Designing a minibinder against a fibronectin type III domain protein

The surface we are looking at is a patch of beta strands and flanking loops on a fibronectin type III domain protein from Gammaproteobacteria. A 70-residue minibinder covers it.

Here is the target: MRIVSSFKAAILSLALPALLTACGGGAESPPSATSLPNAAALTWDAVPATNLSGYRVYYGTTPGTYQQAPGQGLSVGNITTYTLMGLSNGTRYYFAVTAFDTAGNESGYSNEVFKDIP

And here is the starting binder: QELELKIRTPPLGEILYYEPFKIGDEYYMFLLYIVEDENGNKYLESWIQRINKEFYEYYKEEFERRLLQQ

Modelled complex:
């Protein structure tokens, strides 16, 4: 809900009609033709807290071990989706998210997920 | 205060369409992807994410290459 909404209508109307008119093509979508390369899209449930300041994303190539030290995760703001970019080919990445409040207290990690970057 | 946080299933949404764009000196990525709720229902979501110039240039080149392969 925190995206720059004033831009969407102008840009989306130029691109969206072409995408939406492809609705009759059947079940086959090219699995890699539309993928964003070197990236992982993460989505999580919002924490229902009034003192919430935002979320941090942690990632690494070893299960349970992230490249960012605790408290040093990528701060993404008070939003519930984020796409990590610049990930290395041929690499499996593991991800977790935390929430932090206005006093600077940070939650434990979310469940861990992974994605293989082709 | 403990906060419970869960990444949704499917854990990494499938991106169906992306398009990098800029407004002035600020760079963005438009994303269209599928998310699944806890009941297994699938929803189409769109999102605009700010990116740096380096990612804009990289993904703009990839986006244009993909269009030429149509």
């Amino acid at each position: 809900m925190r995206i720059v909404s004033s831009f969407k209508a102008a840009i989306l109307s130029l691109a969206l009609p072409a995408l939406l008119t492809a609705c009759g093509g059947g079940a086959e979508s090219p699995p890699s033709a539309t993928s964003l390369p070197n990236a992982a899209a993460l989505t999580w449930d919002a924490v229902p807290a009034t003192n919430l300041s935002g979320y941090r994303v942690y990632y690494g190539t070893t299960p349970g071990t992230y490249q960012q030290a605790p408290g040093q995760g990528l701060s993404v703001g008070n939003i519930t989706t984020y796409t990590l970019m610049g990930l290395s080919n041929g690499t499996r990445y593991y991800f977790a998210v935390t929430a932090f409040d206005t006093a600077g207290n940070e939650s434990g990690y979310s469940n861990e997920v992974f994605k293989d970057i082709p | 205060q403990e906060l419970e946080l869960k990444i949704r299933t499917p854990p990494l949404g499938e991106i169906l369409y992306y398009e990098p764009f800029k407004i002035g000196d600020e760079y963005y990525m438009f994303l269209l992807y599928i998310v699944e709720d806890e009941n297994g229902n699938k929803y189409l979501e769109s999102w605009i994410q700010r990116i740096n110039k380096e990612f804009y240039e990289y993904y703009k080149e990839e986006f244009e290459r993909r269009l030429l392969q149509q």

All structures are computed, and each edit's effect is inferred from a predicted interface rather than measured. We compare each candidate with the template, the best design so far. Edits always name binder residues.

1. In the Leu12→Met + Tyr59→Trp variant, the predicted interaction is preserved, and the template stays. As the pose shifts, loop residue 12 trades target Leu42 and Lys115 for Ala41 and Thr83. On the helix, tryptophan loses tyrosine's hydrogen bonds but still lies against target Pro37 and Met85, which may suffice.

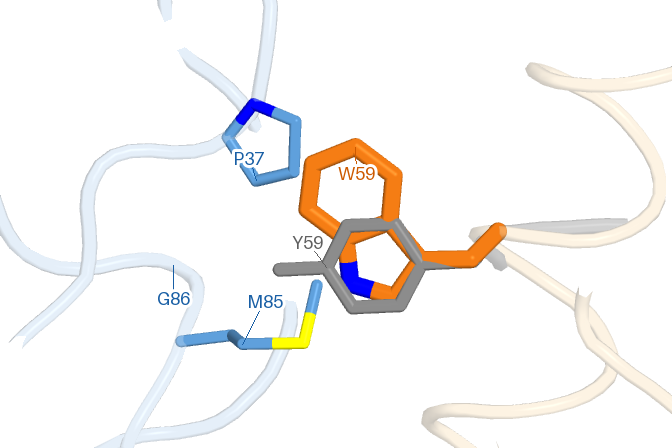
Tyr59→Trp by target Pro37, Met85 and Gly86, with the old binder laid onto the new pose, old side chain gray, new orange and target blue. Here and below, any dashes link polar atoms that lie close in one sampled model; the text follows the consensus of the predictions, so the two can differ.

2. Pro11→Ile + Trp47→Tyr likely favors complex formation, and both edits enter the template. Position 11, in the first strand, has no steady contact either way, while Tyr47, in the fourth, meets target Ile79 and Thr81 as tryptophan does. The pose shifts, but these contacts don't explain the gain.

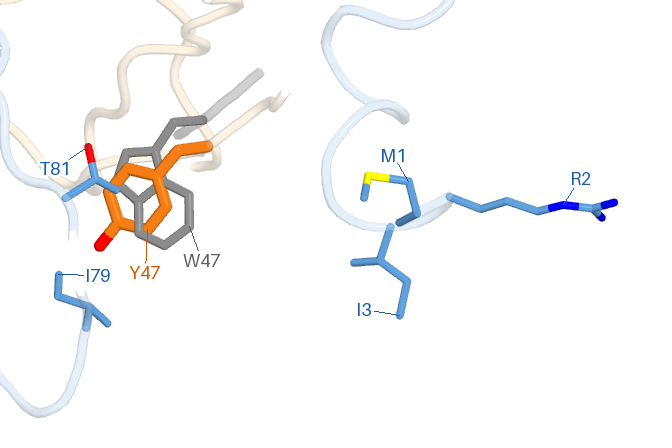
Trp47→Tyr near target Ile3, Ile79 and Thr81.

3. The binder with Leu16→Ile + Leu31→Phe is a weaker predicted hit than the template. In a shifted pose, second-strand residue 16 loses target Pro31, while third-strand residue 31 settles against target Leu36, Thr83 and Met85. The loss may outweigh the new packing, though we cannot separate the edits.

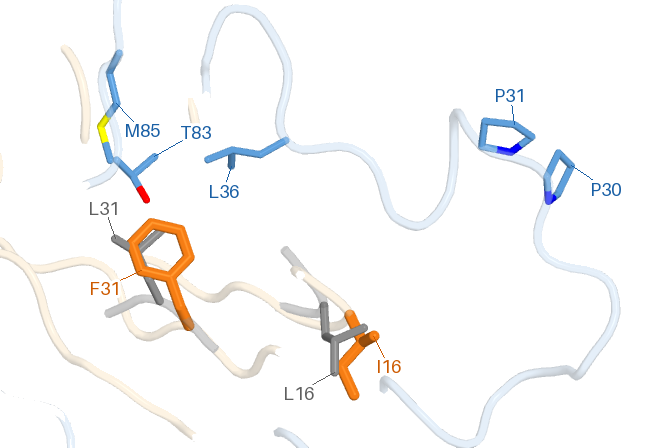
Leu16→Ile + Leu31→Phe among target Pro31, Leu36, Thr83 and Met85.

4. Candidate Leu16→Phe + Tyr33→Asn gives a predicted affinity loss. Position 16 again leaves target Pro31, and third-strand residue 33 loses its hydrogen bond to target Thr81, plausibly because asparagine lacks tyrosine's reach.

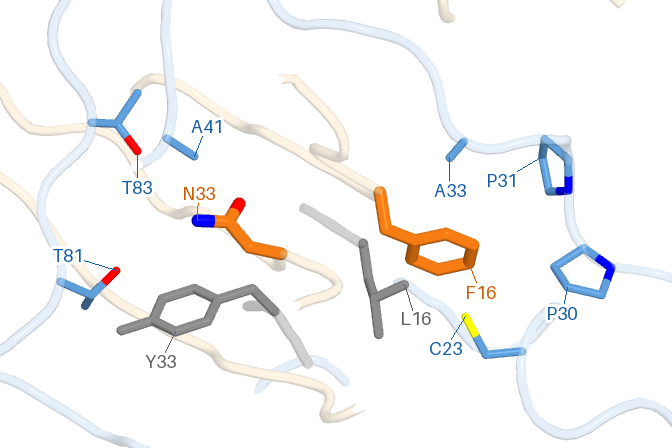
Leu16→Phe + Tyr33→Asn with target Pro31, Ala33, Thr81 and Thr83.

5. For predicted binding, Leu5→Phe + Pro20→Tyr + Ile48→Val is very harmful. The variant cannot be placed reliably. Of these positions, only loop residue Leu5 has steady contacts in the template, with target Val47, Thr98 and Ser110. A ring may crowd that spot, or the two strand edits may disturb the binder's fold.

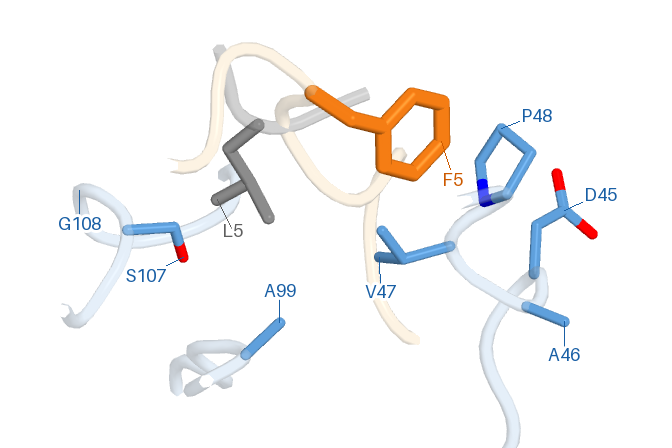
Leu5→Phe near target Val47, Ala99 and Ser107.

6. With Pro10→Arg + Ile15→Pro + Lys42→Arg, the binder is predicted to hold the target far more firmly, and we carry all three forward. Where Pro10 only grazes target Thr43, Arg10 pairs backbones with it and forms a salt bridge to target Asp45. Arginine supplies a backbone NH and a positive charge, both absent in proline, which may suit this strand edge. Loop residue 15 keeps target Leu36 and moves its backbone bond from target Ser35 to Thr34. Binder position 42 makes no steady contact. The pose also shifts, so no single edit earns the credit.

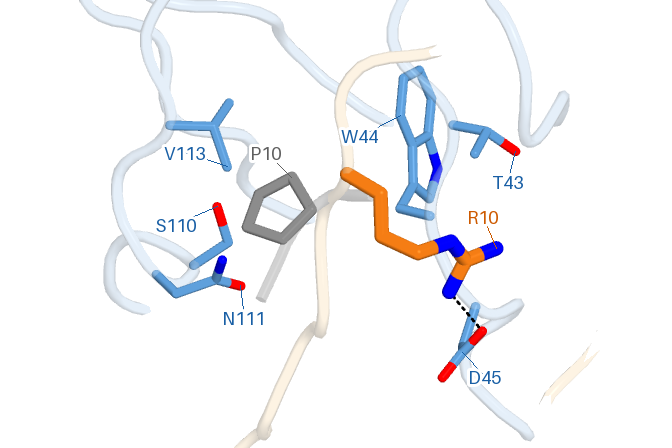
Pro10→Arg beside target Thr43, Trp44 and Asp45.

7. In the Ile7→Gly + Phe30→Gln + Tyr59→Ile variant, the modelled interaction is greatly weakened, leaving no trustworthy pose. In the template, loop residue Ile7 nestles among target Trp44, Val47 and Ala99, Phe30 meets target Lys8 and Leu12, and Tyr59 covers target Leu36, Pro37 and Met85. Shrinking all three probably strips away too much packing.

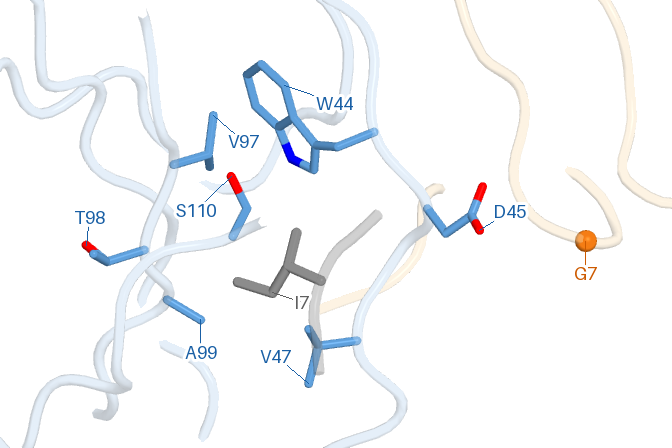
Ile7→Gly, laid onto the earlier pose, by target Trp44, Val47 and Ala99.

8. Ile11→Pro + Leu12→Ile + Gln49→Phe likely disfavors complex formation strongly, and the binder's placement becomes uncertain. In the template, Ile11 now sits against target Leu42, Phe95 and Val113, Leu12 pairs backbones with target Ala41, and fourth-strand Gln49 hydrogen-bonds to the backbone of target Thr83. Phenylalanine cannot make that bond, and proline, although present at the start, may fit the current pose poorly.

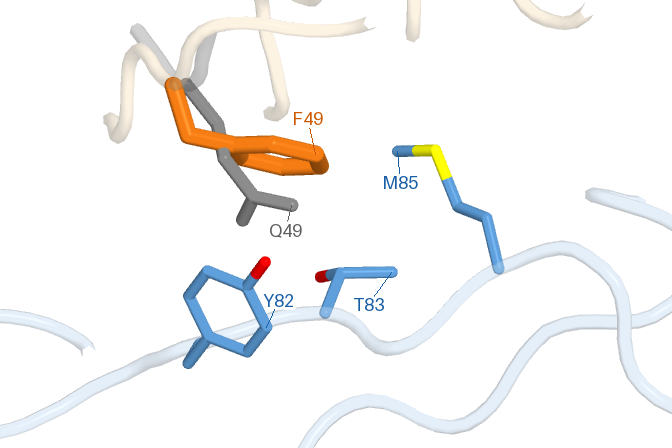
Gln49→Phe, laid onto the earlier pose, by target Tyr82, Thr83 and Met85.

9. The binder with Leu3→Ala + Glu62→Asp is a weaker computed hit than the template. Leu3 lies along the target loop around Asp101 and Asn105, where alanine makes no lasting contact. On the helix, Asp62 only brushes target Pro37, which glutamate rests against. Both replacements may simply be too short.

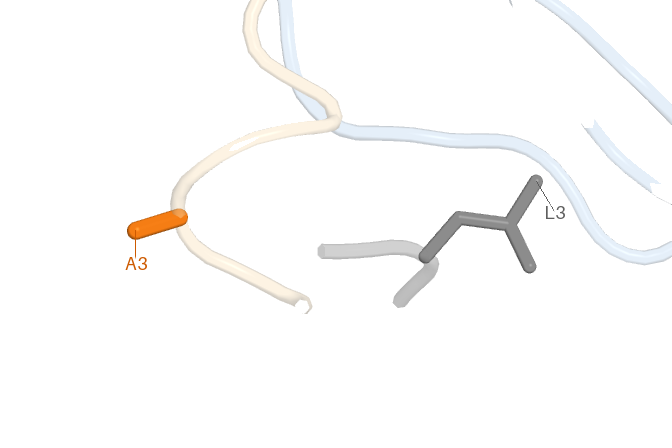
Leu3→Ala, with the old binder laid onto the new pose and no target residue close enough to draw.

10. Candidate Tyr58→Glu + Tyr59→Met gives a large predicted affinity loss, with no dependable pose. The template's two helix tyrosines press on target Pro37 and hydrogen-bond to target Asn38 and the Pro37 backbone. Aromatic rings stack well on proline, so removing both probably loosens this anchor.

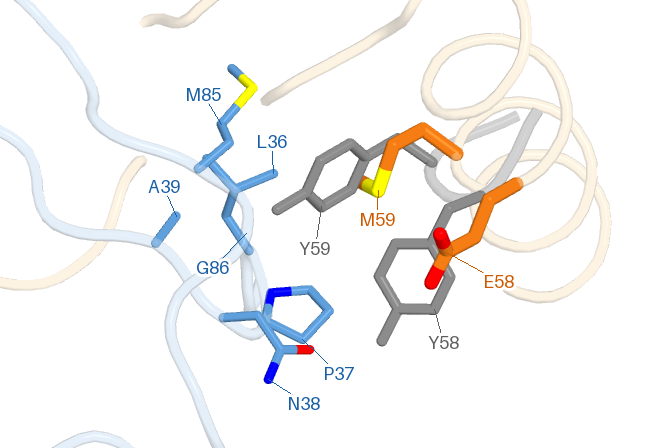
Tyr58→Glu + Tyr59→Met, laid onto the earlier pose, by target Pro37, Asn38 and Met85.

11. For predicted binding, Phe21→Met + Tyr58→Gln is inconsequential, so we keep the template. Second-strand residue 21 swaps target Lys8 for target Ile11. Gln58 gives up the packing on target Pro37 and the bond to target Asn38, suggesting that this tyrosine is dispensable while its neighbor remains.

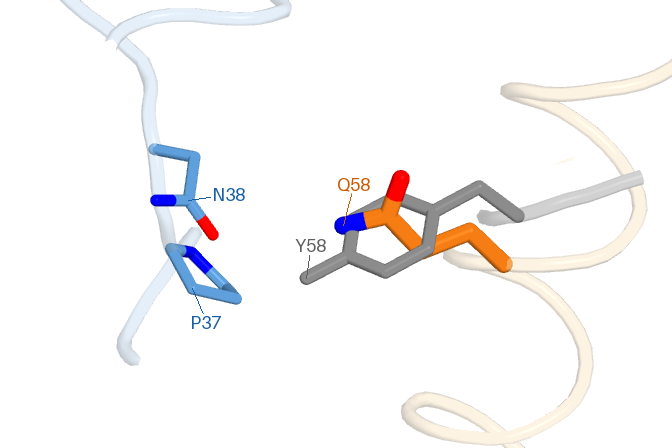
Tyr58→Gln beside target Pro37 and Asn38.

12. With Leu12→Met + Tyr59→Glu, the binder is expected to hold the target far less firmly. Met12 keeps leucine's contacts with target Ala41 and Thr43 and adds Thr81. Glu59, however, loses tyrosine's hydrogen bond and its packing on target Leu36, Pro37 and Met85. A charge facing that nonpolar patch is the likelier cause.

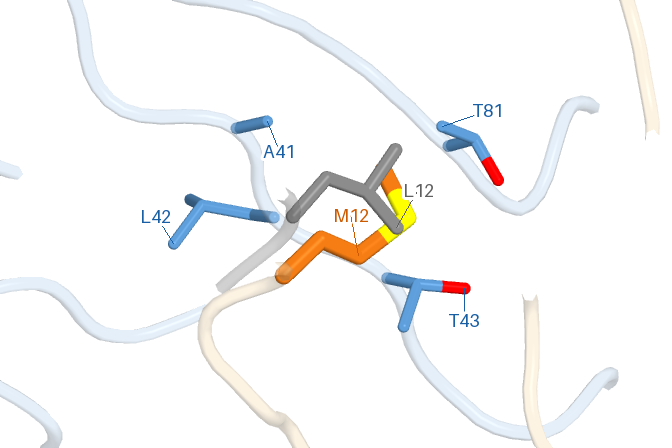
Leu12→Met with target Ala41, Thr43 and Thr81.

13. In the Arg8→Glu + Ile51→Thr + Arg66→Pro variant, the predicted interaction is weakened. Loop residue 8 loses its backbone bond and salt bridge to target Asp45, which glutamate may repel. Thr51 retains little of isoleucine's contact with target Met85, and Pro66 loses target Thr34 and may distort the binder's helix.

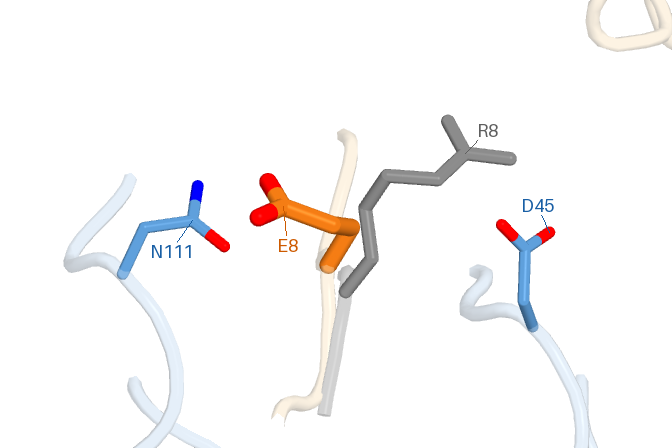
Arg8→Glu near target Asp45 and Asn111.

14. Arg8→Gly + Tyr17→His + Leu31→Thr likely disfavors complex formation by a wide margin. Strand positions 17 and 31 have only glancing contacts to lose, whereas position 8 again surrenders its bonds to target Asp45. The pose shifts, and binder Glu14 loses its salt bridge to target Lys115. Glycine's flexibility may contribute.

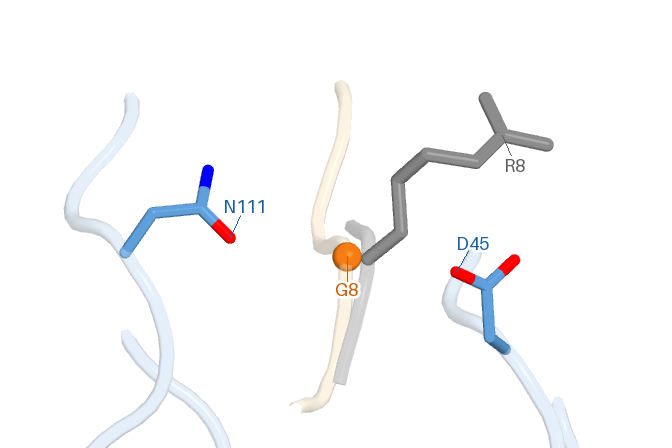
Arg8→Gly near target Asp45 and Asn111.

15. The binder with Ile11→Val + Glu14→Ile is a weaker predicted hit than the template. The smaller valine keeps target Val113 and Lys115 but loses Leu42, Phe95 and Phe114. Loop residue 14 now touches target Thr34, giving up its salt bridge to target Lys115 and its hydrogen bond to the Leu36 backbone. Either loss could matter.

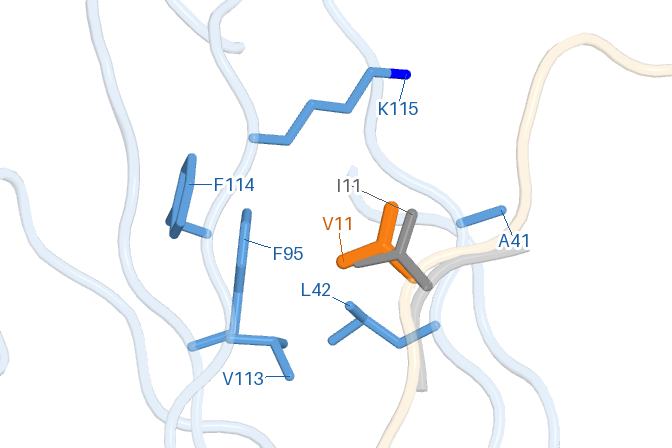
Ile11→Val among target Leu42, Phe95, Val113 and Lys115.

16. Candidate Gln1→Glu + Pro15→Ile + Tyr18→Phe gives a predicted affinity loss. Positions 1 and 15 lose backbone hydrogen bonds to target Asn105 and Thr34, respectively, while second-strand residue 18 stays on target Leu36. Binder Glu14 also loses its polar contacts, so proline may help shape this loop.

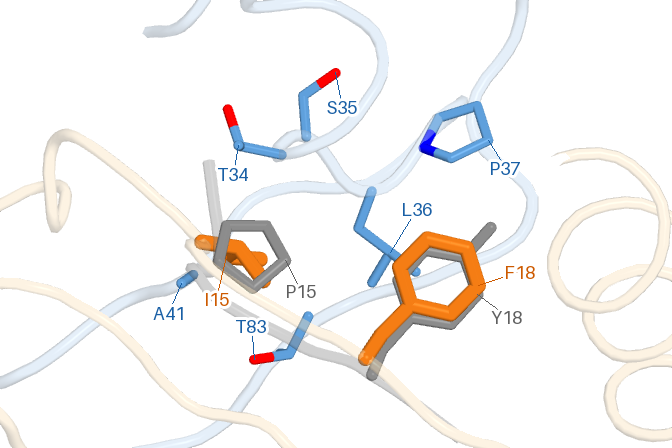
Pro15→Ile + Tyr18→Phe along target Thr34, Ser35, Leu36 and Pro37.

17. For modelled binding, Met29→Ser + Tyr47→Ser + Ile48→Met is very harmful. Ser29 loses target Met85, and Ser47 loses both the packing on target Thr81 and the hydrogen bond to Thr83. Position 48 has little contact either way. The small serines probably leave gaps between the binder's sheet and the target.

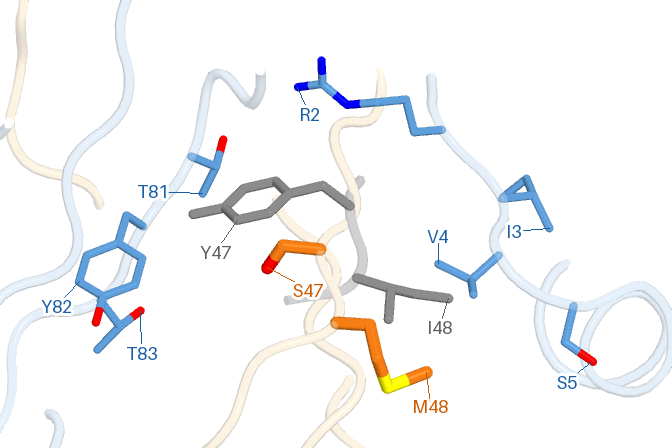
Tyr47→Ser + Ile48→Met near target Ser5, Thr81 and Thr83.

18. With Leu5→Ala + Leu31→Phe, the binder is predicted to hold the target more firmly, and both edits are kept. Ala5 lets go of target Val47 and Ser107, while Phe31 fits against target Leu36, Thr83 and Met85, which leucine only skims. Filling that space plausibly helps. But the same ring appears in unsuccessful candidate 3, so the accompanying edit or the template evidently matters.

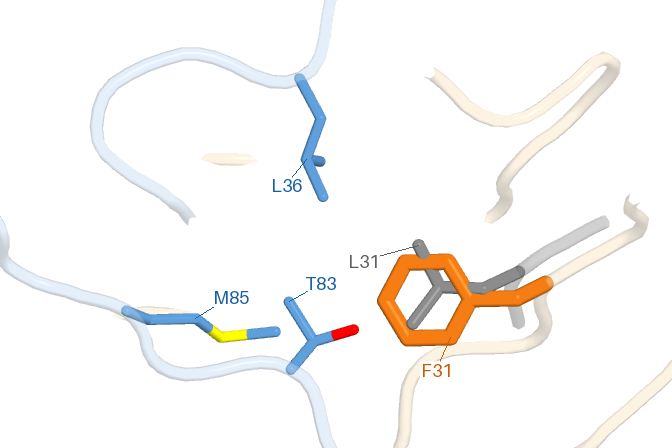
Leu31→Phe against target Leu36, Thr83 and Met85.

Candidate 18 is our best design, far ahead of the start in predicted binding, with a confidently modelled interface. It carries Leu5→Ala + Pro10→Arg + Pro11→Ile + Ile15→Pro + Leu31→Phe + Lys42→Arg + Trp47→Tyr.

Here is its sequence: QELEAKIRTRILGEPLYYEPFKIGDEYYMFFLYIVEDENGNRYLESYIQRINKEFYEYYKEEFERRLLQQ

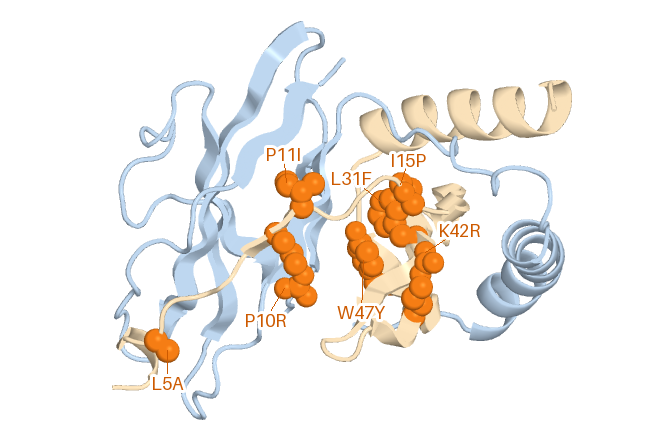
The whole final complex, target pale blue and binder pale orange, with side chains that differ from the start as orange spheres.

So what does this target want? Because the edits come in groups, each preference is an inference. The predictions favor an extended binder segment whose positions 8, 10 and 12 pair backbones with target Asp45, Thr43 and Ala41. They favor arginines at 8 and 10 near that aspartate, and substantial aliphatic side chains at 3, 7 and 11. Just beyond, they favor Glu14 facing target Lys115, followed by Pro15 and Leu16.

Around target Leu36, Pro37 and Met85, the predictions favor nonpolar cover from binder Met29, Ile51 and, in the final setting, Phe31, together with an aromatic ring at 59. Binder Tyr47 and Gln49 add hydrogen bonds to target Thr83, while positions 5, 21 and 58 tolerate some change.

The predictions argue against acidic residues at 8 or 59, glycine at 7 or 8, proline at 10 or 11, and small polar replacements where the binder's sheet meets the target.